Side-chain substitutions in a minibinder against a PemK/MazF family toxin

The target is a type II toxin-antitoxin system PemK/MazF family toxin from Hyphomicrobiales.

Target sequence: MAITFTPRRGAILMCDFGPDPLDPRTFPLRLPPVSAAPEVWKARRVIVVSVDRLNHKHGAGPGLCTVVPCSATPPATAGPWDVPFAARSYRSFTKDVWASCASLFRVSHARLDRVIAGQGYRGDFLVPDDMARVEAGIRSALGL

Starting binder sequence: GLSEKERKADIRANPKRLKDFKEDMASVEEFYKGNPKAIEEQFKQLAAMYGFPLKDALEVIAEQ

Computed backbone of the complex, before any changes:
């Protein structure tokens, strides 16, 4: 179920990036078979990195926010844009993950959900020191 | 702005939202046991997400 609240900077949420773009069962009429760079797809944990004033709903409907996806697959060659988080450092991270700060996405709230569904809402937020680590990764990826 | 009485009345008017907030706080306290700064940050952000001033919400909960 997509979120109905305004996401805040530092929130850890689940984002549905959609089906595998190379899966012919999902995209049978995509012409022709092509070699494509690996794009982010499927549901992944994300960190909201946009400032709160950019995360507002659009009227009564979903707004947008900017996120960084997390991967449970260690990077082949780690750079300063690959920010690690140990399993259990946050409720939302059940495995070691890397925030992939080179992969900034502007996404609809409609793609976002809680990481842990069930009774009540289970929110998780980076503490300021960890948000600063992610910010440094983004700056590095963007040459800032 | 709203008085303390008005803010607390608004919090009480949505008991499902308040119940969900209480459950999240309990989960935060359990998981981050021994790390009061992490618990404090989680509570502040959760209260903001639910649209509650944290102090007012905690006081309403304590009255129950």
């Amino acid at each position: 179920m997509a979120i109905t609240f305004t996401p805040r900077r530092g929130a850890i949420l689940m984002c549905d990036f959609g089906p595998d773009p190379l899966d012919p069962r999902t995209f049978p009429l995509r012409l022709p078979p092509v070699s494509a760079a690996p794009e982010v797809w499927k549901a992944r944990r994300v960190i909201v990195v946009s400032v709160d004033r950019l995360n507002h709903k659009h009227g009564a409907g979903p707004g947008l926010c900017t996120v960084v996806p997390c991967s449970a697959t260690p990077p082949a060659t780690a750079g300063p844009w690959d920010v690690p988080f140990a399993a259990r450092s946050y409720r939302s991270f059940t495995k070691d993950v890397w925030a992939s700060c080179a992969s900034l996405f502007r996404v609809s709230h409609a793609r976002l959900d809680r990481v842990i569904a069930g009774q009540g809402y289970r929110g998780d937020f980076l503490v300021p020191d960890d948000m600063a680590r992610v910010e440094a990764g983004i700056r590095s990826a963007l040459g800032l | 702005g709203l008085s303390e009485k008005e803010r607390k009345a608004d919090i009480r008017a949505n008991p499902k939202r308040l119940k969900d907030f209480k459950e999240d706080m309990a989960s935060v306290e359990e998981f981050y046991k021994g790390n009061p700064k992490a618990i404090e940050e989680q509570f502040k952000q959760l209260a903001a997400m639910y649209g509650f001033p944290l102090k007012d919400a905690l006081e309403v909960i304590a009255e129950q």

All structures and outcomes here are computed predictions rather than measurements.

Round 1 changes binder alanine 38 to tyrosine and glutamine 42 to serine, and as a result much predicted affinity is lost. In the starting design, on the third helix, Ala38 grazes target Val127 and Gln42 hydrogen-bonds to the backbone of target Phe125. The variant cannot be placed reliably. Serine may be too short for that bond, or tyrosine too bulky for its site.

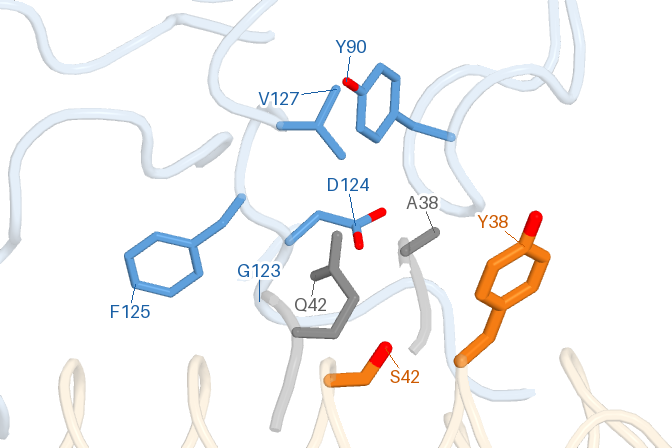
Glutamine 42 to serine and alanine 38 to tyrosine near target Phe125 and Val127, with old side chains gray, new ones orange and target residues blue. Throughout, dashed lines are the polar contacts of just the one model drawn; the text goes by what most predictions agree on, which may be fewer bonds.

In round 2, glutamine 45 to arginine is predicted to underperform the starting design. Gln45, on the third helix, hydrogen-bonds to target Arg8 and rests against target Phe125. Losing that bond may matter in this background, but the model settles on no binding arrangement that could show it.

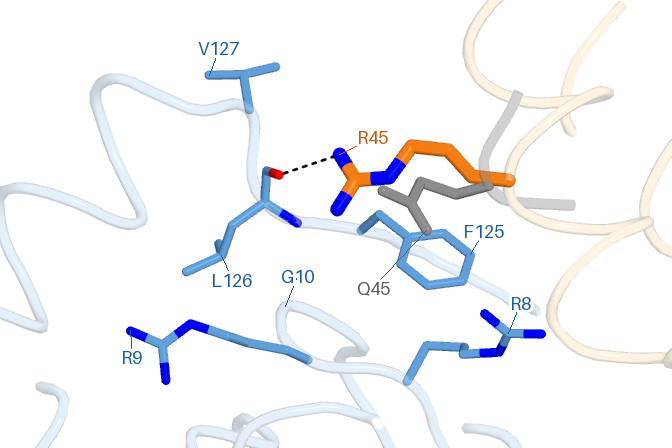
Glutamine 45 to arginine near target Arg8, Arg9 and Phe125.

The round 3 variant, with aspartate 10 to alanine, lysine 16 to glutamate and glutamine 45 to asparagine, is modeled as a weaker binder. Binder Asp10 and Lys16 have no lasting target contacts, so suspicion falls on position 45, where the shorter amide might not reach target Arg8. The variant's placement is too uncertain to check this.

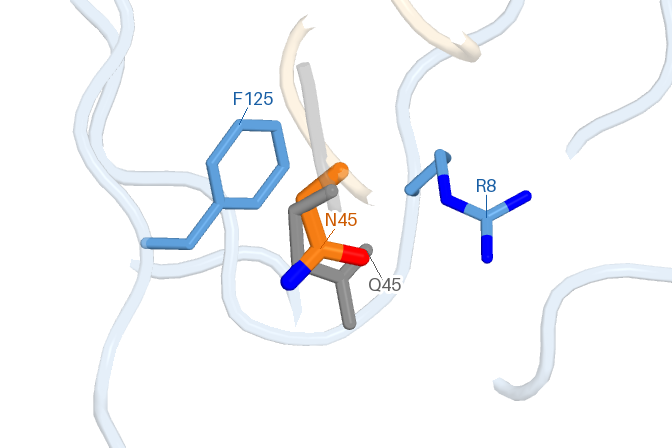
Glutamine 45 to asparagine beside target Arg8 and Phe125.

In round 4, modeling suggests that valine 28 to aspartate, phenylalanine 31 to glutamate and glutamine 45 to aspartate greatly loosen binding. On the second helix, Val28 brushes target Arg91, while Phe31 lies against target Arg88, Tyr90 and Arg91. No dependable complex emerges. Acids might seem suited to these arginines, but probably cannot replace the broad packing surface of a ring.

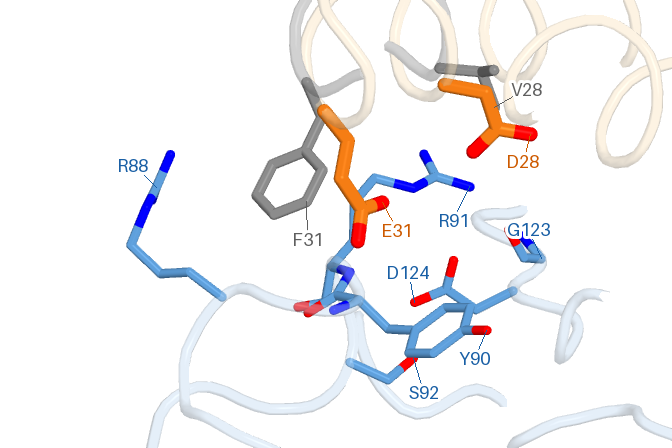
Phenylalanine 31 to glutamate and valine 28 to aspartate, overlaid on the earlier pose near target Arg88, Tyr90 and Arg91.

If aspartate 24 is changed to phenylalanine and methionine 49 to leucine, as in round 5, binding is likely to be far poorer. Asp24, on the second helix, sits against target Tyr121 and Arg122 and hydrogen-bonds to the latter's backbone. Met49, on the third, nestles against target Phe5 and Phe125. The variant has no trustworthy pose, and either the loss of a polar group or leucine's branched shape could be responsible.

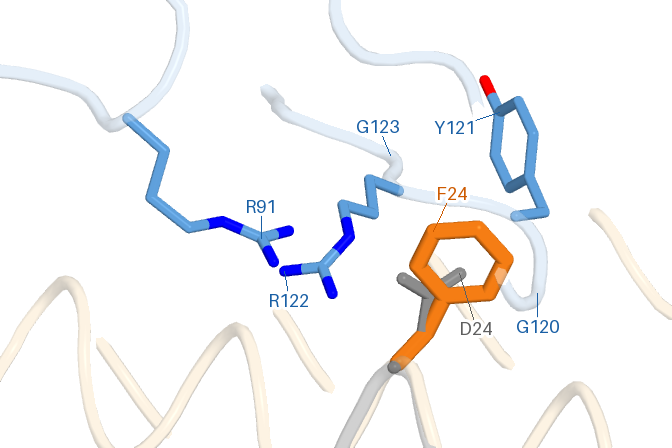
Aspartate 24 to phenylalanine, overlaid on the earlier pose near target Tyr121 and Arg122.

Round 6 pairs phenylalanine 31 to lysine with lysine 55 to alanine, and is predicted to fall far short of the starting design. The model cannot dock it with confidence. Since Lys55, on the fourth helix, makes no persistent target contact, the likelier cause is removal of the ring that covers target Arg88, Tyr90 and Arg91.

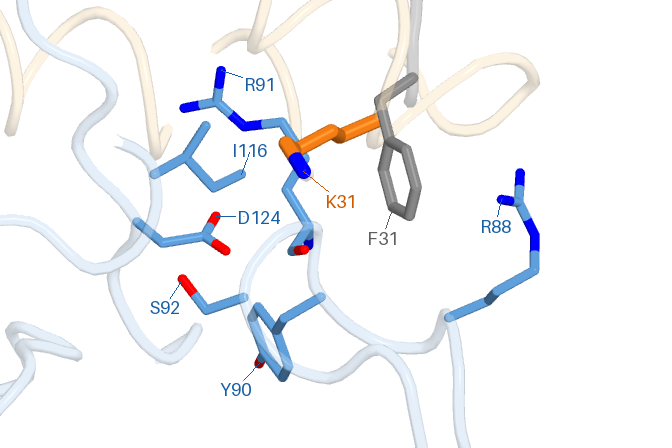
Phenylalanine 31 to lysine, overlaid on the earlier pose near target Arg88, Tyr90 and Arg91.

The round 7 variant, phenylalanine 43 to isoleucine with glutamine 45 to aspartate, behaves as a compromised binder in the model. Neither residue at binder position 43 steadily engages the target. Asp45 still packs against target Phe125 and turns the hydrogen bond with target Arg8 into a salt bridge, while binder Tyr32 loses its packing against target Arg91. The new bridge is not enough, perhaps because isoleucine disturbs the binder's own packing. The starting design remains the best design so far.

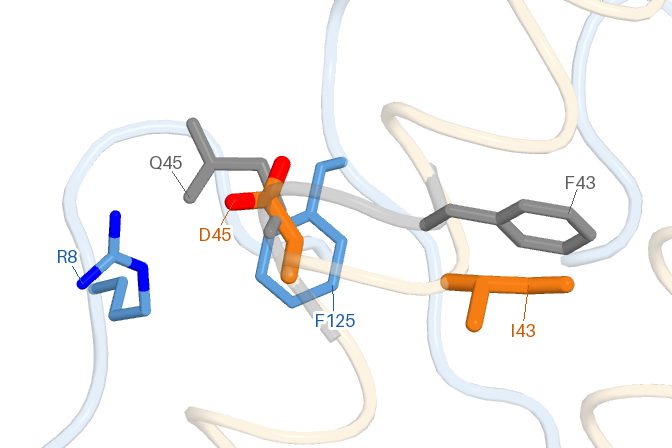
Glutamine 45 to aspartate and phenylalanine 43 to isoleucine, with target Arg8 and Phe125.

In round 8, the modeled complex suggests that glutamate 41 to methionine and glutamine 42 to lysine tighten binding. Glu41 lies against target Val127 and Pro128, whereas Met41 only skims Val127. Lys42 keeps the backbone hydrogen bond to target Phe125 and adds a salt bridge with target Asp124. Elsewhere, binder Arg17 meets target Thr4, binder Ser27 bonds to the backbone of target Tyr121, and binder Tyr32 shifts its packing from target Arg91 to Asp124. Removing an acid and adding a base near Asp124 plausibly helps, though neither change is tested alone. Both are carried forward.

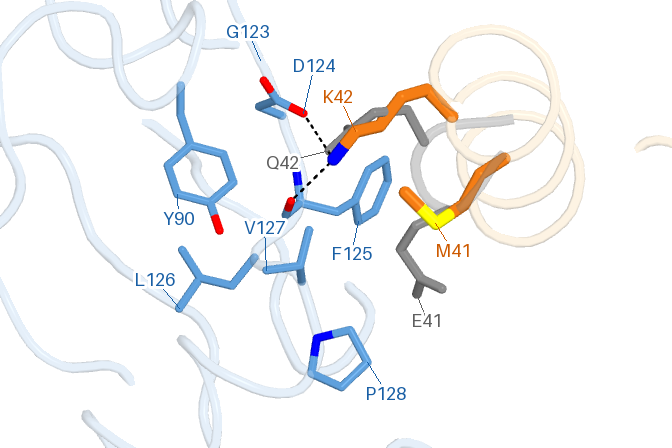
Glutamine 42 to lysine and glutamate 41 to methionine near target Asp124, Phe125, Val127 and Pro128.

If aspartate 24 is changed to glutamate, as in round 9, binding is likely to be better. In the best design so far, Asp24 forms a salt bridge with target Arg114. Glu24 instead pairs with target Arg91, leans on target Tyr121 and hydrogen-bonds to the backbone of target Gly123. Its extra methylene presumably supplies the reach. Binder Tyr50 now bonds to target Arg114, while binder Arg17 leaves target Thr4 and the like charge of target Lys57. Glu24 is kept.

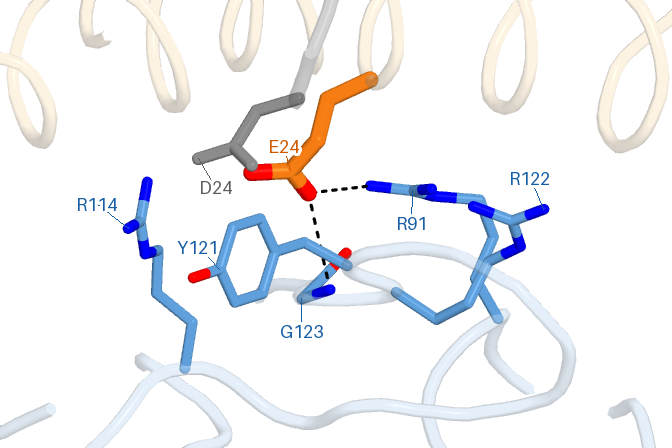
Aspartate 24 to glutamate among target Arg91, Arg114, Tyr121 and Gly123.

Round 10 combines alanine 38 to methionine, lysine 42 to glutamine and glutamine 45 to arginine, and is predicted to outperform the best design so far. Met38 reaches target Val127, where alanine has no steady contact. Gln42 gives up the salt bridge with target Asp124 but retains the backbone bond to target Phe125. Arg45 preserves glutamine's packing against Phe125 and adds a hydrogen bond to the backbone of target Arg9. Binder Met41 and Leu46 also settle against target Val127 and Gly123, respectively. Given round 2, the effect of Arg45 appears to depend on the surrounding sequence, or its companions outweigh its cost. All three are carried forward.

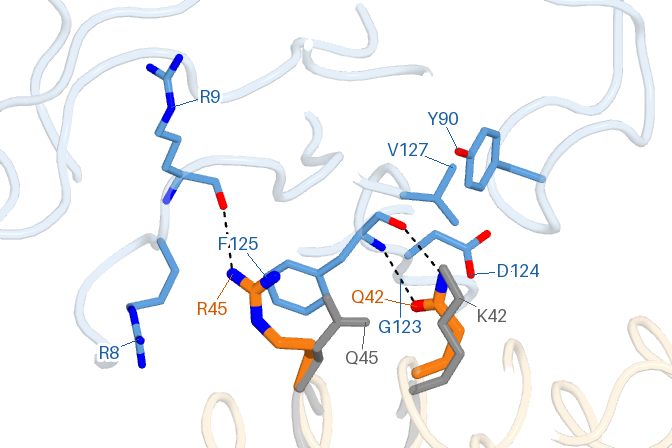
Lysine 42 to glutamine and glutamine 45 to arginine near target Arg9, Asp124 and Phe125.

Round 11 changes lysine 16 to glutamate and glutamate 29 to valine, and as a result predicted affinity is gained. Neither of these second-helix positions holds a steady target contact, before or after. Binder Ser27 and Tyr32 gain packing against target Arg122 and Asp124, respectively, and binder Leu46 leaves target Gly123. The effect seems indirect, and the contacts do not clearly explain it. Both substitutions are kept.

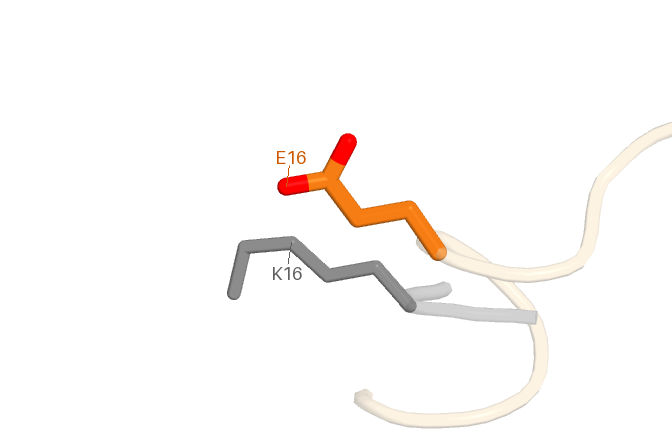
Lysine 16 to glutamate, with no target residue near enough to draw.

In round 12, phenylalanine 31 to tryptophan with tyrosine 32 to tryptophan is predicted to fall far below the best design so far. Trp31 keeps phenylalanine's packing partners. Tyr32, however, packs against target Arg91 and Asp124, hydrogen-bonding to Asp124 and the Arg91 backbone, whereas Trp32 merely rests on target Tyr90. Binder Gln42 also loses its packing against target Asp124. The likely cost is the polar network around tyrosine, which the larger indole does not reproduce.

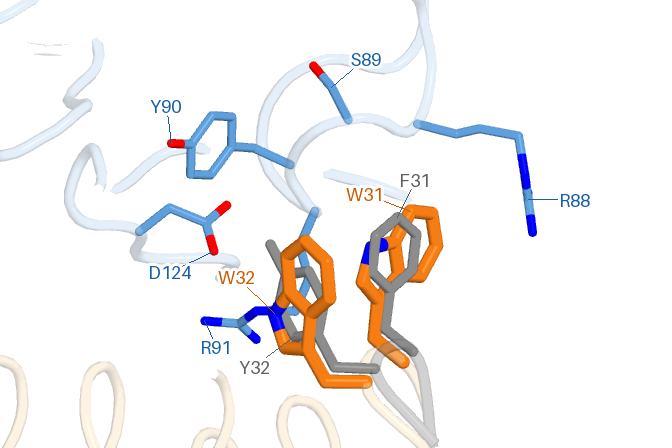
Phenylalanine 31 and tyrosine 32, each changed to tryptophan, near target Arg88, Tyr90, Arg91 and Asp124.

The round 13 variant, glutamine 42 to phenylalanine, is modeled as a severely compromised binder. Gln42 fits against target Asp124 while bonding to the backbone of target Phe125. A phenyl ring cannot make that bond and may crowd the loop, although the variant yields no credible pose to inspect.

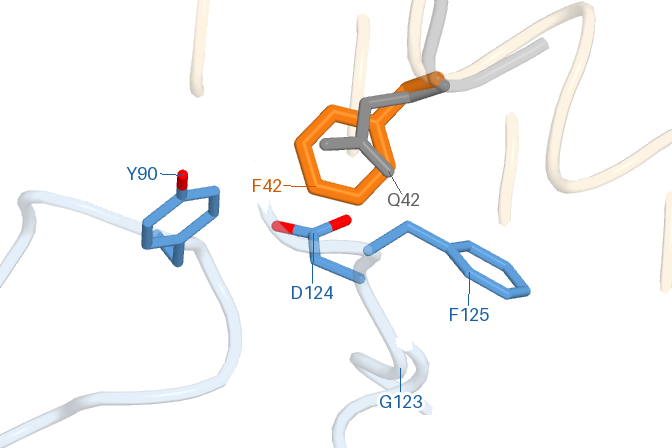
Glutamine 42 to phenylalanine, overlaid on the earlier pose near target Asp124 and Phe125.

In round 14, the modeled complex suggests that tyrosine 32 to arginine and glutamine 42 to alanine loosen binding sharply. The binder adopts a different pose, with Arg32 bonded to the backbone of target Gln119 and Ala42 just reaching target Ile116. The original side chains' hydrogen bonds to target Arg91, Asp124 and Phe125 probably help hold the helices in register.

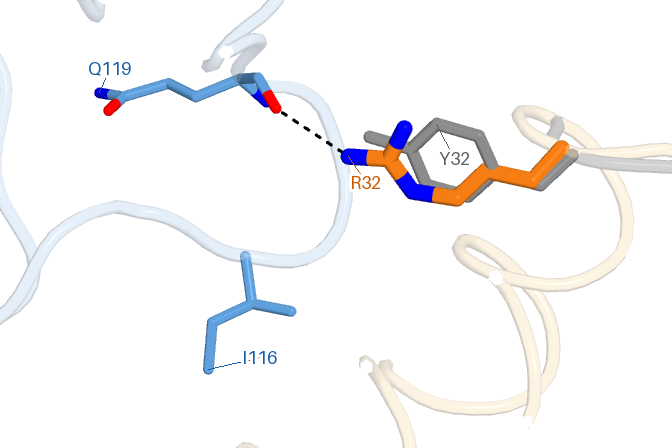
Tyrosine 32 to arginine near target Ile116 and Gln119, with the old binder overlaid on the new pose.

If glutamate 24 is changed to aspartate and methionine 41 to lysine, as in round 15, binding is likely to be much poorer. Asp24 retains the links to target Arg91 and Gly123 and adds a salt bridge with target Arg114, but packs against target Arg122 instead of Tyr121. Lys41 gives up methionine's contacts with target Phe125 and Val127, a nonpolar patch ill suited to a charge. Round 9 suggests that the shorter acid shares the blame.

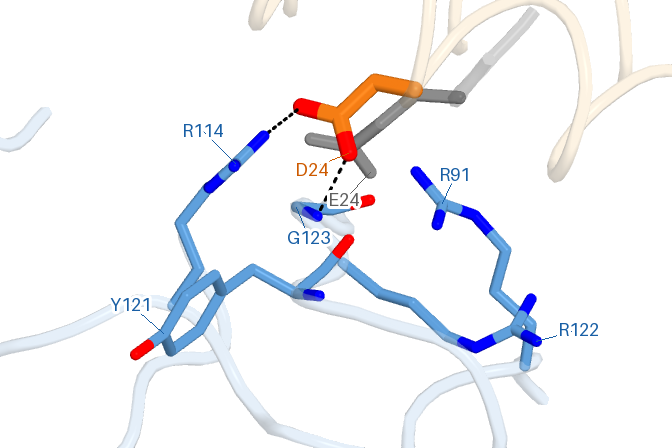
Glutamate 24 to aspartate among target Arg91, Arg114, Tyr121 and Arg122.

In round 16, glutamine 42 to valine is predicted to underperform the best design so far. Valine only grazes target Asp124 and Phe125 and lacks glutamine's backbone bond. Binder Tyr32 and Arg45 also lose their bonds to the target backbone, and binder Met41 leaves target Val127, suggesting that a long polar residue here helps seat its neighbors.

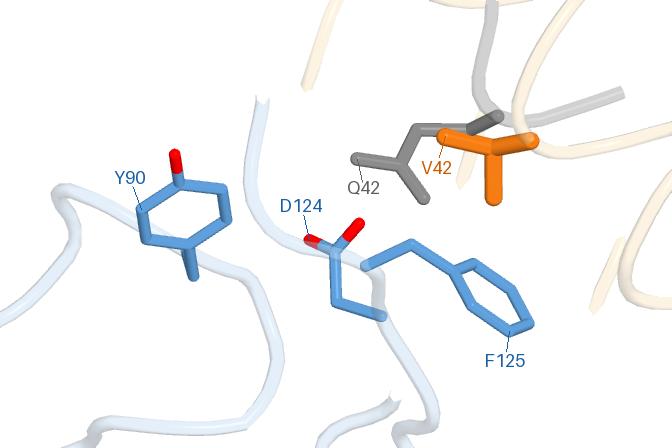
Glutamine 42 to valine near target Tyr90, Asp124 and Phe125.

The round 17 variant, serine 27 to valine, behaves as a far weaker binder in the model. Ser27, on the second helix, both touches and hydrogen-bonds to target Arg91 and Arg122. Valine keeps only the packing against Arg122, and binder Asp20 and Tyr32 lose packing against target Tyr121 and Asp124, respectively. A small hydroxyl apparently suits these arginines better than a branched hydrocarbon.

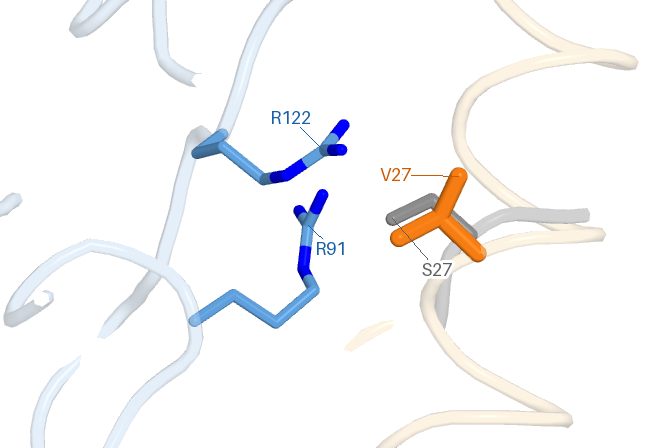
Serine 27 to valine beside target Arg91 and Arg122.

In round 18, modeling suggests that phenylalanine 31 to lysine and methionine 41 to lysine greatly weaken binding. No convincing complex forms. Lysine replaces both the ring against target Arg88, Tyr90 and Arg91 and the nonpolar chain against target Phe125 and Val127. Lost packing and charge repulsion may both contribute, consistent with rounds 6 and 15.

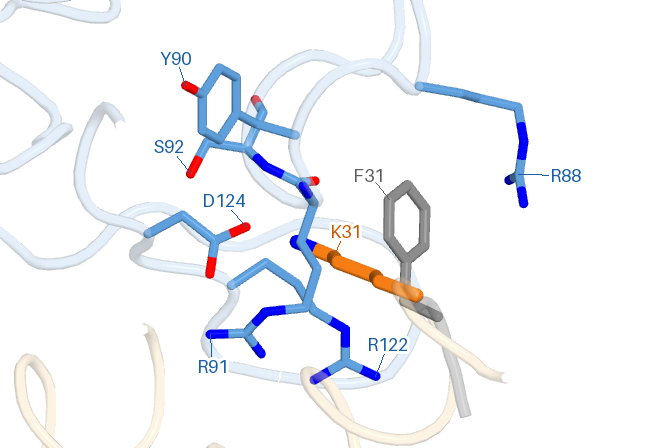
Phenylalanine 31 to lysine, overlaid on the earlier pose beside target Arg88, Tyr90 and Arg91.

The best design overall comes from round 11. It carries Glu16, Glu24, Val29, Met38, Met41 and Arg45, has a confidently modeled interface, and is predicted to bind far better than the starting design.

Final binder sequence: GLSEKERKADIRANPERLKDFKEEMASVVEFYKGNPKMIEMQFKRLAAMYGFPLKDALEVIAEQ

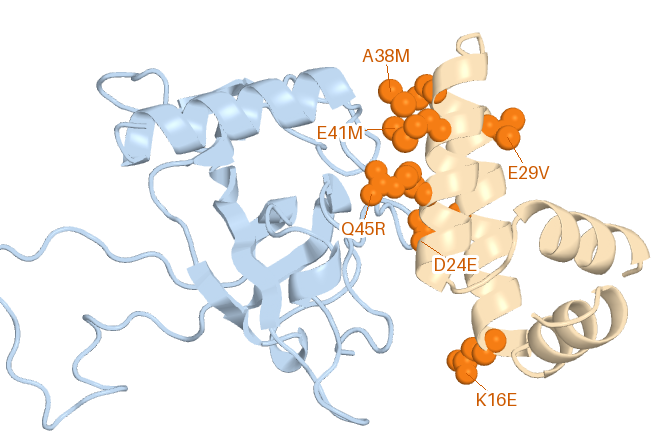
The whole final complex, with the target pale blue, the binder pale orange and side chains that differ from the start as orange spheres.

The predictions favor a binder whose second and third helices meet the target's loops with both packing and well-placed hydrogen bonds. On the second helix, they favor glutamate over aspartate at 24, a small hydroxyl at 27, an aromatic ring at 31 and tyrosine at 32, all gathered around target Arg91. On the third, position 42 calls for a long hydrogen-bond donor, glutamine or lysine, that reaches the backbone of target Phe125. Methionines at 38, 41 and 49 cover the patch formed by target Phe5, Phe125 and Val127, though none is tested alone, and arginine at 45 is accommodated in their company.

The predictions disfavor designs with a charge at 31, lysine at 41, valine at 27, tryptophan or arginine at 32, a shortened side chain at 45, or a short or nonpolar one at 42. They also caution against trading packing for charge pairing, since an added salt bridge does not ensure better predicted binding to this arginine-rich surface.